# Nanobody design against Drosophila whacked

The target is TBC1 domain family member whacked (wkd) from Drosophila melanogaster.

Target sequence: MATAPRSLDTISLCSTVSSCPDRNGFYGGFQRTDKPKEPLSKAQIIAREKKWLYMIDNWSIYMSKNYKKIRDRCRKGIPKSVRPKAWFYLSGAYLLKKKNPNVYNELLEKPGNPTTIEEIKKDKHRQFPFHEMFLDEQKVGQIELFNVLKAYSIYNPKVGFCQAQAPIAAFLLMHLPAEDAFWVFVSVCDVYLQDYFIPGLEVIQNDAGILEGLLKKTCPPVYRHLQKHKVEPLLYMTDWFLCAMTRTLPWETLLRVWDCFLAEGIRVIFKVALVIIGASLSRHKVRKTCTGLCETLAVLRSPEEHIVEEEFIINNMMRLNLRVEDFQIEHTRQKARRAKQKAQQEAESSGSGNGHRRNMPTL

Starting nanobody (VHH), numbered sequentially along the chain: QVQLQESGGGLVQPGGSLRLSCAASGFTFSDYWMSWVRQAPGEGREWVSSISSSGGSTYYADSVKGRFTIARDNVKNTLYLLMDSLKSDDTAVYYCARGYDILTGYYEDYWGQGTQVTVSS

Computed backbone of the complex, before any changes:
Amino acid sequence: MATAPRSLDTISLCSTVSSCPDRNGFYGGFQRTDKPKEPLSKAQIIAREKKWLYMIDNWSIYMSKNYKKIRDRCRKGIPKSVRPKAWFYLSGAYLLKKKNPNVYNELLEKPGNPTTIEEIKKDKHRQFPFHEMFLDEQKVGQIELFNVLKAYSIYNPKVGFCQAQAPIAAFLLMHLPAEDAFWVFVSVCDVYLQDYFIPGLEVIQNDAGILEGLLKKTCPPVYRHLQKHKVEPLLYMTDWFLCAMTRTLPWETLLRVWDCFLAEGIRVIFKVALVIIGASLSRHKVRKTCTGLCETLAVLRSPEEHIVEEEFIINNMMRLNLRVEDFQIEHTRQKARRAKQKAQQEAESSGSGNGHRRNMPTL
Amino acid sequence: QVQLQESGGGLVQPGGSLRLSCAASGFTFSDYWMSWVRQAPGEGREWVSSISSSGGSTYYADSVKGRFTIARDNVKNTLYLLMDSLKSDDTAVYYCARGYDILTGYYEDYWGQGTQVTVSS
Repeated sequence: MATAPRSLDTISLCSTVSSCPDRNGFYGGFQRTDKPKEPLSKAQIIAREKKWLYMIDNWSIYMSKNYKKIRDRCRKGIPKSVRPKAWFYLSGAYLLKKKNPNVYNELLEKPGNPTTIEEIKKDKHRQFPFHEMFLDEQKVGQIELFNVLKAYSIYNPKVGFCQAQAPIAAFLLMHLPAEDAFWVFVSVCDVYLQDYFIPGLEVIQNDAGILEGLLKKTCPPVYRHLQKHKVEPLLYMTDWFLCAMTRTLPWETLLRVWDCFLAEGIRVIFKVALVIIGASLSRHKVRKTCTGLCETLAVLRSPEEHIVEEEFIINNMMRLNLRVEDFQIEHTRQKARRAKQKAQQEAESSGSGNGHRRNMPTL
Repeated sequence: QVQLQESGGGLVQPGGSLRLSCAASGFTFSDYWMSWVRQAPGEGREWVSSISSSGGSTYYADSVKGRFTIARDNVKNTLYLLMDSLKSDDTAVYYCARGYDILTGYYEDYWGQGTQVTVSS
């Protein structure tokens, strides 16, 4: 029934906040995203649209021989009219769908794990609650969200369902028809955020260590402040990374970050996180007011509006002088750290050293 | 309203074990992530561990990983922290806290009164 893409023009024409959605589909004043934006002329927008459509028509050539052009155009922002199609191609979902033409519908026919189904039902009602697709009485959006999450849980039973996946799936459904959204979702969960959602969540814990090391390099006073107050990275970064910023950033910034994220991968999430952490806590005056764990977390979880504006985030993430080698160094450091932790844990659990201590200390 | 009551603390020797409990009431326990947070004398609060609403995912601070186990019983509305191989650095008041999101136990002002754990020889 509702497999056709939604018309953005229909949504964006609404002028009343209380009775119609805004141009991005939101009712009310929560997440007001219709700030005046006149940075580009109509002619400039059309020119960018034409360039994007040309790249999409020649996608394999651009990906293989001119990826820098794709990346640079993503960094400028994808025009709203072509963004859904651009994301479908950037993620590689077009290939996944082409290779698997009946799989989504086959997965929907399967019953799914009963416990997982109940977890999905409990969580789906919390996604974007003031958006027209996900209002309590809007059956299509809630049905499609359930279907995508159910299909994925069957597609990758090693993961099943993680609460963090619901806002990602909901976000994609706001832009794409259900099957297309499903394949972008599969790509995000299995490639971009590989192994993030496996129970135990070990990969995100390793990436928390990488973020901490990068913070030590890029903003040492902020790093020292977090260490002083025992603010573990998982306390502020887990929601940012597992949800791919979908619960963290204002709408227009989120769109721009995802334009970059689908082109450049998880390093974008790291860079956005470093900008938020650094900008929120770099001023000594702010750190003085953050006398403990709770005060510091409050600042990080509710960053000032100017910090999360789209141009601030995009420009400052590009100013971060972090290359692939910098991430690899931290990855290697965390691998060594985990190897030491495992060796120590195995030595302690073997019990032979503990037996000597219990038997007869020489005191 | 929302109530969290910790228990199970006490005096223990290094290398010893304790089991902390947190009885929850006034809300639907199974809908919420739960956390343990501790505060040593003269120190700020330190996150210890968190558990998802279903109990399927658990998280630990590096300082306690491998020694502490968080668990929950959604039938009895009770959160647990099993602490093994206790060290003097673990001496603190332990609080349980309620959260909404994956790892957000500190957004809520709903904390218990705490239970004292003292590790000394």

Every structure here, and every gain, loss or lack of change, is computed rather than measured.

Variant 1. The swaps I102S, T104Y and Y107D go into the binder's CDR3 loop. The starting design, which is the current lead, has no reliable pose, so the old residues have no assignable contacts. The variant fares just as poorly in silico. It also lacks a definite placement, and the swaps are dropped.

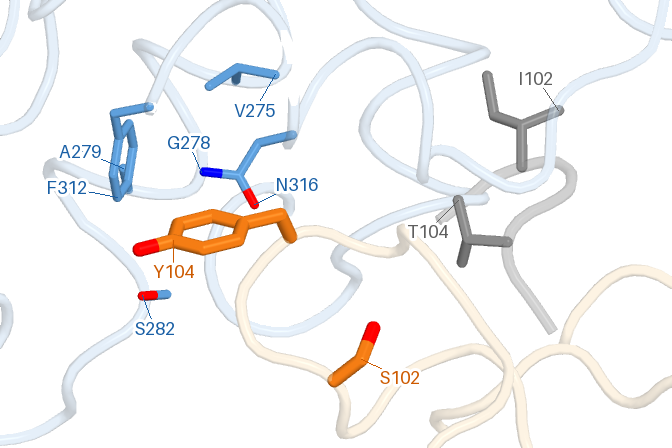
T104Y and I102S near target V275, F312 and N316, with the old binder overlaid on the new pose, old side chains in gray, new ones in orange and target residues in blue. Only one of the repeated predictions is pictured each time, with dashes for its possible hydrogen bonds; the text goes by what most predictions agree on, which may be fewer bonds.

Variant 2. D101Y and L103E add an aromatic ring and move an acidic group along CDR3, again with no known contacts to lose. Predicted affinity is no better, the binding site remains uncertain, and the start stays the current lead.

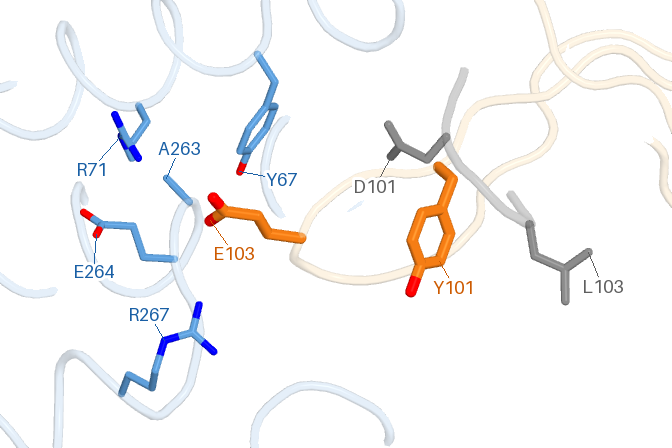
Overlay of L103E and D101Y near target Y67, R71 and R267.

Variant 3. D101Y, L103W, G105L and E108F put large, mostly hydrophobic side chains at CDR3 positions that have no established partners. The set is expected to make no difference. This added bulk is not enough to settle the binder on a site, and it is not kept.

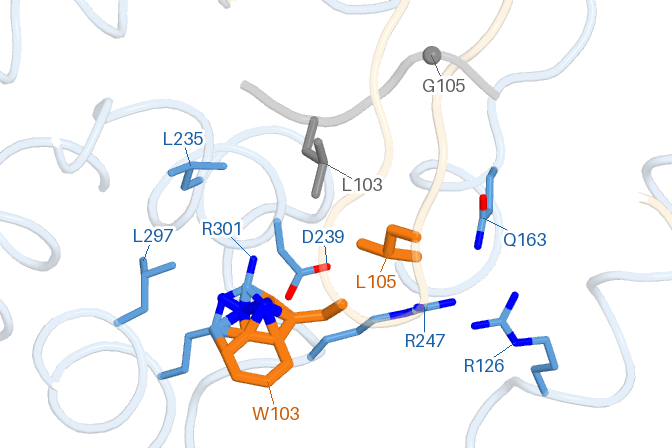
Overlay of L103W and G105L near target L235, D239 and R247.

Variant 4. I102S and G105F shift hydrophobic bulk along the still unplaced CDR3. Predicted binding stays equally poor. There is no dependable pose to interpret, and the start remains the current lead.

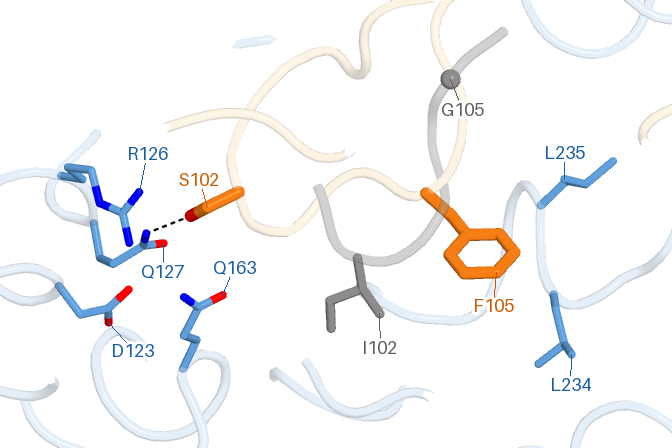
Overlay of I102S and G105F near target R126, Q163 and L235.

Variant 5. Framework swap D62K joins D101Y, L103W, G105L and Y106G in CDR3, all at positions without defined contacts. Predicted affinity rises sharply, and this becomes the current lead. K62 forms a salt bridge with target E212 and lies against target E232, with a backbone hydrogen bond. Y101 hydrogen-bonds to target D123 and R126. W103 nestles against target A164, D239, C243 and R247, while L105 meets target L235, and both make backbone hydrogen bonds to target R301. G106 only grazes the surface. Variant 3 shares three of these swaps, so the difference presumably lies in the new lysine, the removal of Y106, the retention of E108, or some combination.

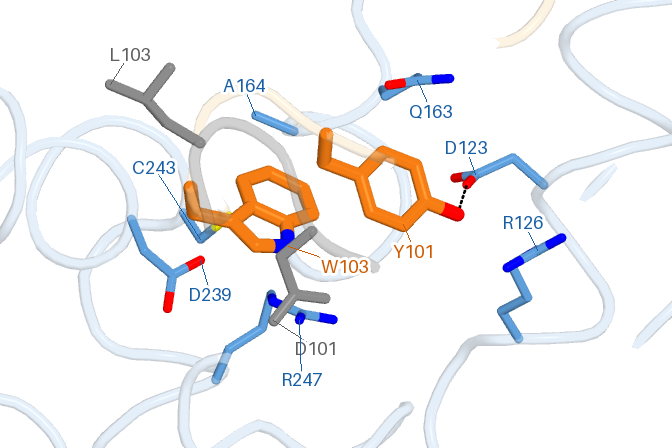
L103W and D101Y with target D123, R126, D239 and R247.

Variant 6. Y59F in CDR2 is paired with T104R in CDR3. Y59 rests against target L201, Q205 and L234, and T104 brushes target R301. The pair is predicted to destabilize the complex greatly and is dropped. No reliable pose survives. An arginine beside target R301 could be repelled, but the two swaps are not separated here.

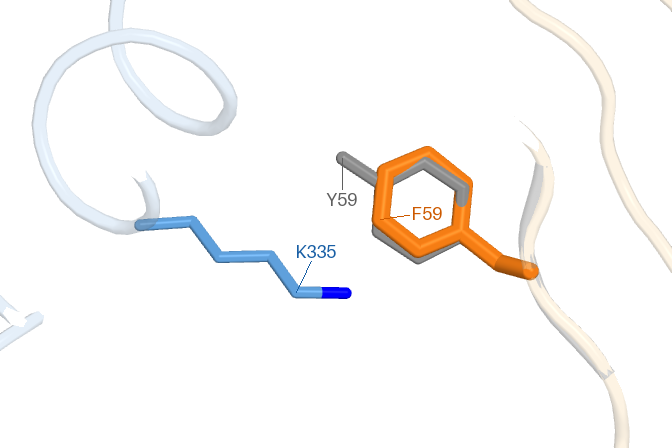
Overlay of Y59F near target K335.

Variant 7. T104R now comes with E108F, replacing the threonine near target R301 and a CDR3 glutamate that has no lasting contact. Predicted affinity falls steeply, so the current lead stands. The pose again becomes uncertain. Suspicion rests on the shared T104R, and removing an acid may add to the problem by making the loop still more positive near target R247 and R301.

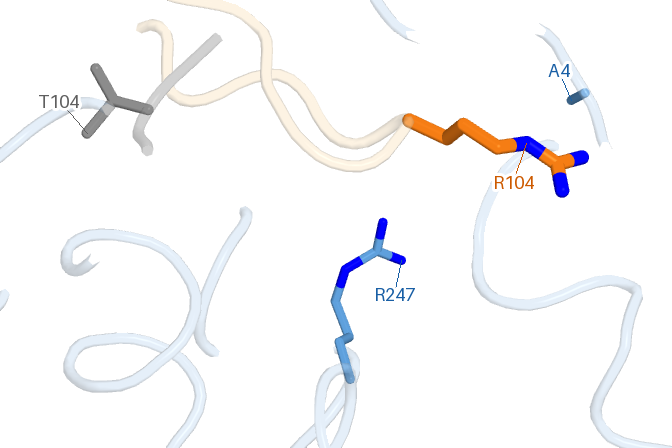
Overlay of T104R near target A4 and R247.

Variant 8. W103E alone replaces the CDR3 tryptophan that lies against target A164, D239, C243 and R247. The swap is expected to hurt badly and is not kept. The binder loses its defined placement, which suggests that this lead depends on the broad ring or cannot accommodate an acid beside target D239.

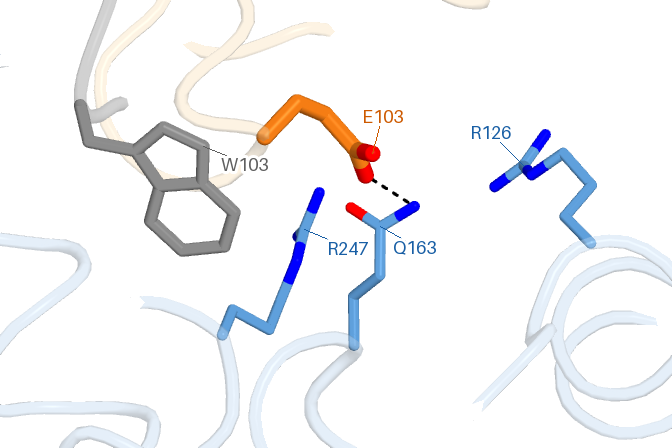
Overlay of W103E near target R126, Q163 and R247.

Variant 9. S52R and Y59F both alter CDR2. S52 has no persistent partner, while Y59 contacts target L201, Q205 and L234. The variant outperforms the current lead in silico and replaces it. In a shifted pose, R52 just reaches target F161 and C162, and F59 stays against target L201 and Q205. The tyrosine hydroxyl appears dispensable on this largely nonpolar patch, which further implicates T104R in variant 6. Either swap could account for the gain.

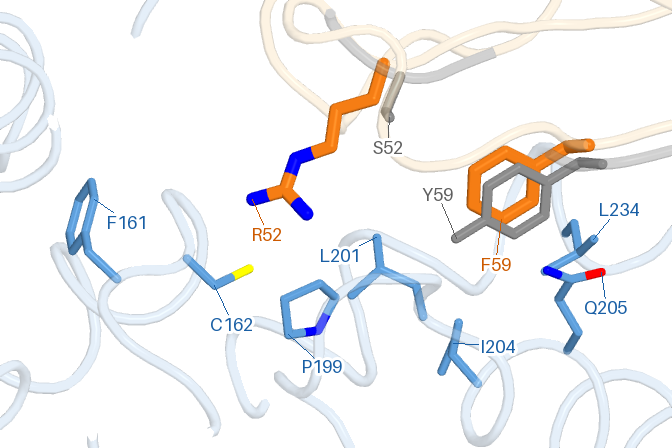
Y59F and S52R with target F161, C162, L201 and Q205.

Variant 10. T104R and E108F are applied to the new lead, in which T104 still skims target R301 and E108 has no regular partner. Predicted affinity is far lower, and both swaps are discarded. The pose cannot be assigned, so the CDR2 changes evidently do not make this more positive CDR3 acceptable.

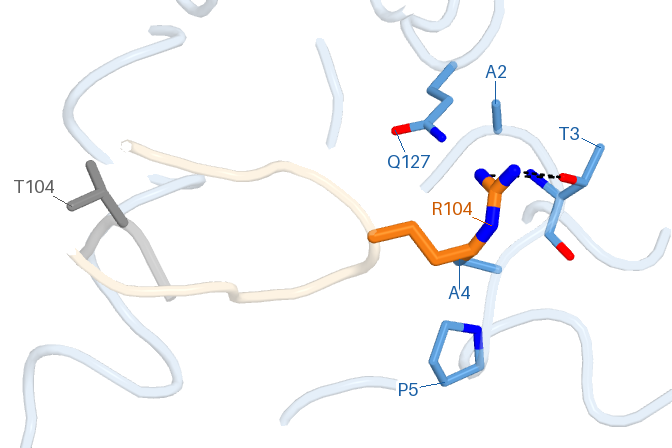
Overlay of T104R near target T3, A4, P5 and Q127.

Variant 11. W103E is also repeated on this lead, where the ring still meets target A164, D239, C243 and R247. Predicted affinity is about the same, and the current lead keeps W103. As the pose shifts, E103 forms a salt bridge with target R247 and retains the backbone hydrogen bond to target R301, though it sits near the like charge of target D239. Binder D31 gains a salt bridge with target R126. These polar contacts may repay the lost packing in a way that the lead used for variant 8 does not allow.

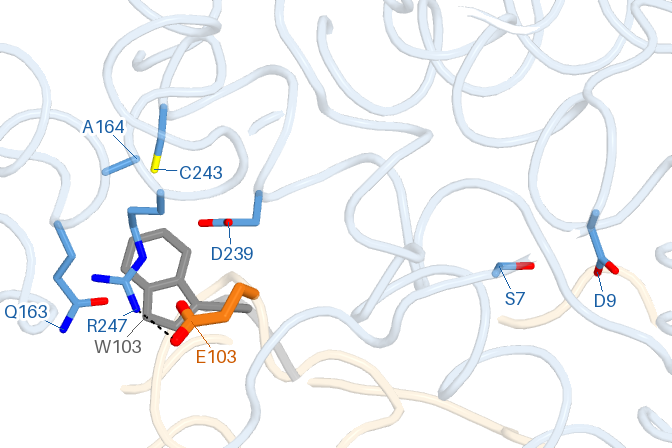
W103E with target A164, D239, C243 and R247.

Variant 12. I102E puts an acid in place of a CDR3 isoleucine that lightly touches target T238. The variant underperforms in silico and is set aside. E102 settles against target Q163 with a backbone hydrogen bond, and the pose moves, bringing framework R19 to target residues R357 to N359. Meanwhile Y101 loses its packing with target Q163, and W103 loses its backbone hydrogen bond to target R301. The glutamate gains no salt bridge, so its charge may be poorly compensated.

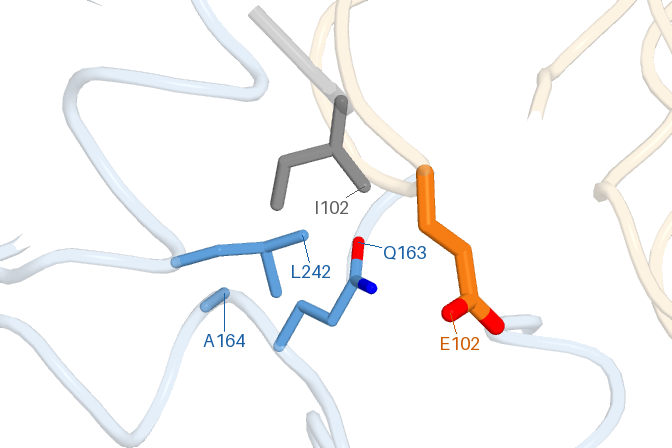
I102E with target Q163, A164 and L242.

Variant 13. G99D, I102E, T104R and E108F change CDR3 together. G99 and E108 have no stable contacts, while I102 and T104 graze target T238 and R301, respectively. The combination is predicted to stabilize the complex and becomes the current lead. In a shifted pose, E102 forms a salt bridge with target R247, and R104 forms one with target D239 despite lying near R247. F108 lightly meets target L235, L293, C294 and L297, and D99 finds no partner. Swaps that hurt in variants 10 and 12 thus belong to a favorable set here. The new acids plausibly offset the added positive charge, although no single swap can be credited.

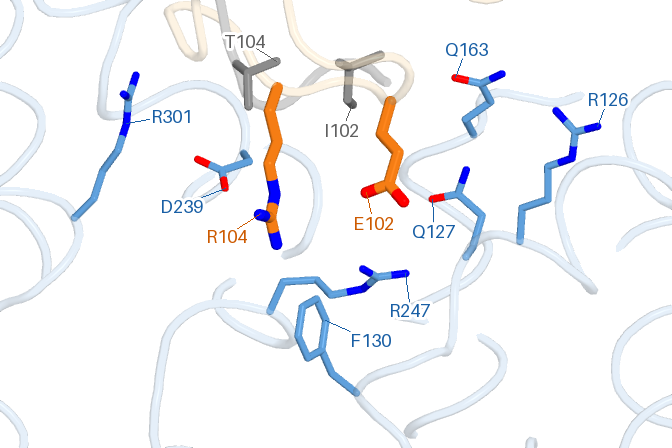
I102E and T104R with target D239, R247 and R301.

Variant 14. S53G in CDR2 and Y100S in CDR3 shrink two residues that make no consistent contact with the target. The pair is expected to help and is carried forward. Neither new residue engages the target, but binder W33 gains packing against target L201, while binder A61 and D73 lose contacts with target E232 and L363. The effect may come through loop shape, since the contacts offer no clear explanation.

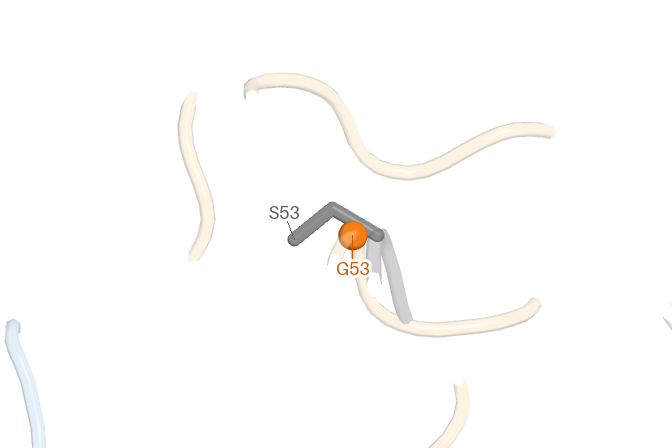
S53G, with no target residue close enough to draw.

Variant 15. R98K keeps the positive charge at the base of CDR3, where the arginine has no sustained target contact. Predicted affinity is higher, making this the current lead. K98 has no partner on the target either, and the contacts do not explain the gain.

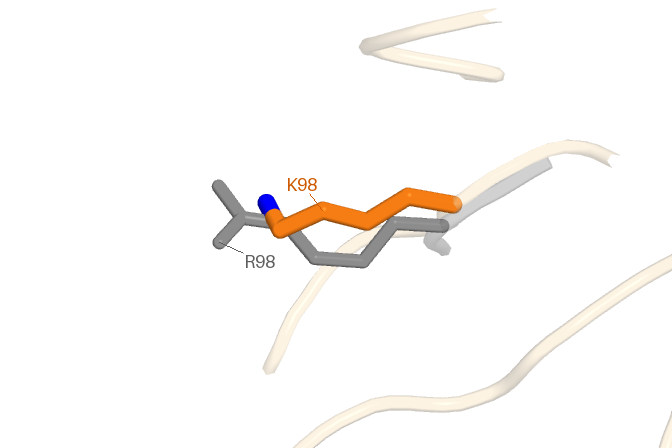
R98K, with no target residue near enough to show.

Variant 16. Y101D restores the starting aspartate, removing a CDR3 ring that lies against target R126 and hydrogen-bonds to it. The swap is expected to be neutral, and Y101 stays. D101 forms a salt bridge with target R247 instead, while binder W103 loses contact with target Q163. With arginines nearby on the target, one favorable interaction seems to substitute for another.

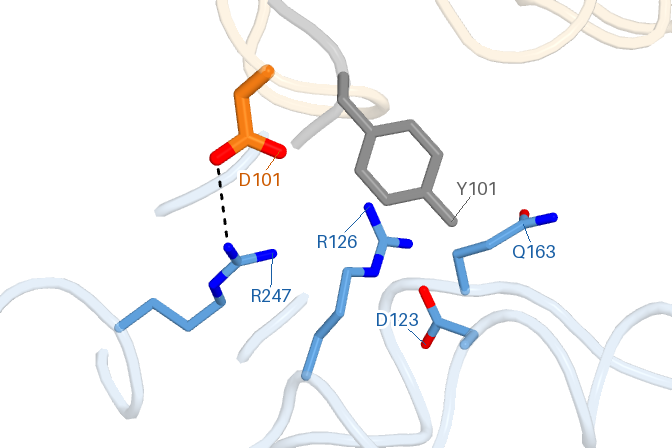
Y101D with target D123, R126, Q163 and R247.

Variant 17. L105Y enlarges the CDR3 leucine that sits against target L235. Predicted affinity falls, and the leucine is retained. Y105 contacts target L234, L235 and T238 and hydrogen-bonds to the L234 backbone. However, the pose shifts, binder Y101 loses its hydrogen bond to target R126, and binder K62 approaches the like charge of target R337. The larger ring probably wins its local contacts at the expense of the overall fit.

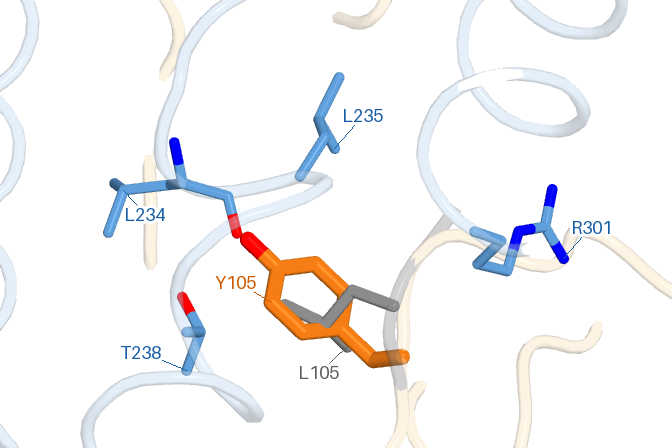
L105Y with target L234, L235, T238 and R301.

Variant 18. D31E lengthens a CDR1 acid that pairs with target K122, and Y107D removes a CDR3 ring resting on target R301. Predicted affinity is essentially unchanged, and neither swap is adopted. E31 preserves the salt bridge, while D107 makes no lasting contact. Binder R104 now lies against target R301, perhaps replacing some lost packing despite their like charges.

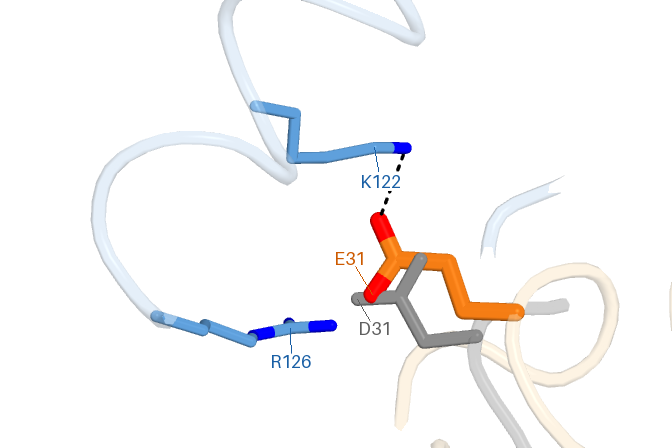
D31E with target K122 and R126.

The best design overall is variant 15, which far outperforms the start in silico and has a confidently modelled interface.

Final sequence: QVQLQESGGGLVQPGGSLRLSCAASGFTFSDYWMSWVRQAPGEGREWVSSIRGSGGSTFYAKSVKGRFTIARDNVKNTLYLLMDSLKSDDTAVYYCAKDSYEWRLGYFDYWGQGTQVTVSS

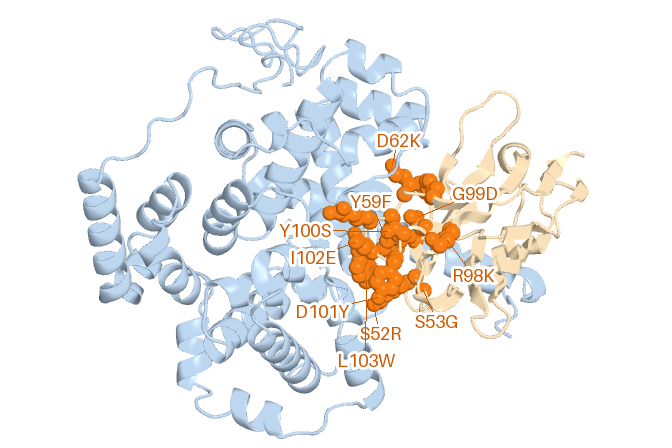
The final complex, with the target in pale blue, the binder in pale orange and side chains that differ from the start as orange spheres.

The predictions favor a binder with a hydrophobic center and complementary charges around it. Binder W103 covers target C162 to A164, L201, D239 and L242. Aromatic W33 and F59 share target L201, W47 and a modestly sized L105 meet target L235, and F108 and W111 cover target L293, C294 and L297. Acids at binder positions 31 and 102 pair with target K122 and R247, and framework E46 and K62 pair with target K230 and E212. Binder position 101 accepts either tyrosine or aspartate, and the ring at 107 appears replaceable. Away from direct contact, lysine at 98 and the small pair G53 and S100 are favored.

The predictions argue against tyrosine at binder position 105, against R104 without accompanying acids in the loop, and against I102E on its own. Glutamate at 103 is risky, being tolerated in one background and very costly in another. Because target D239, R247 and R301 present mixed charges to CDR3, the charges on that loop are best judged as a set.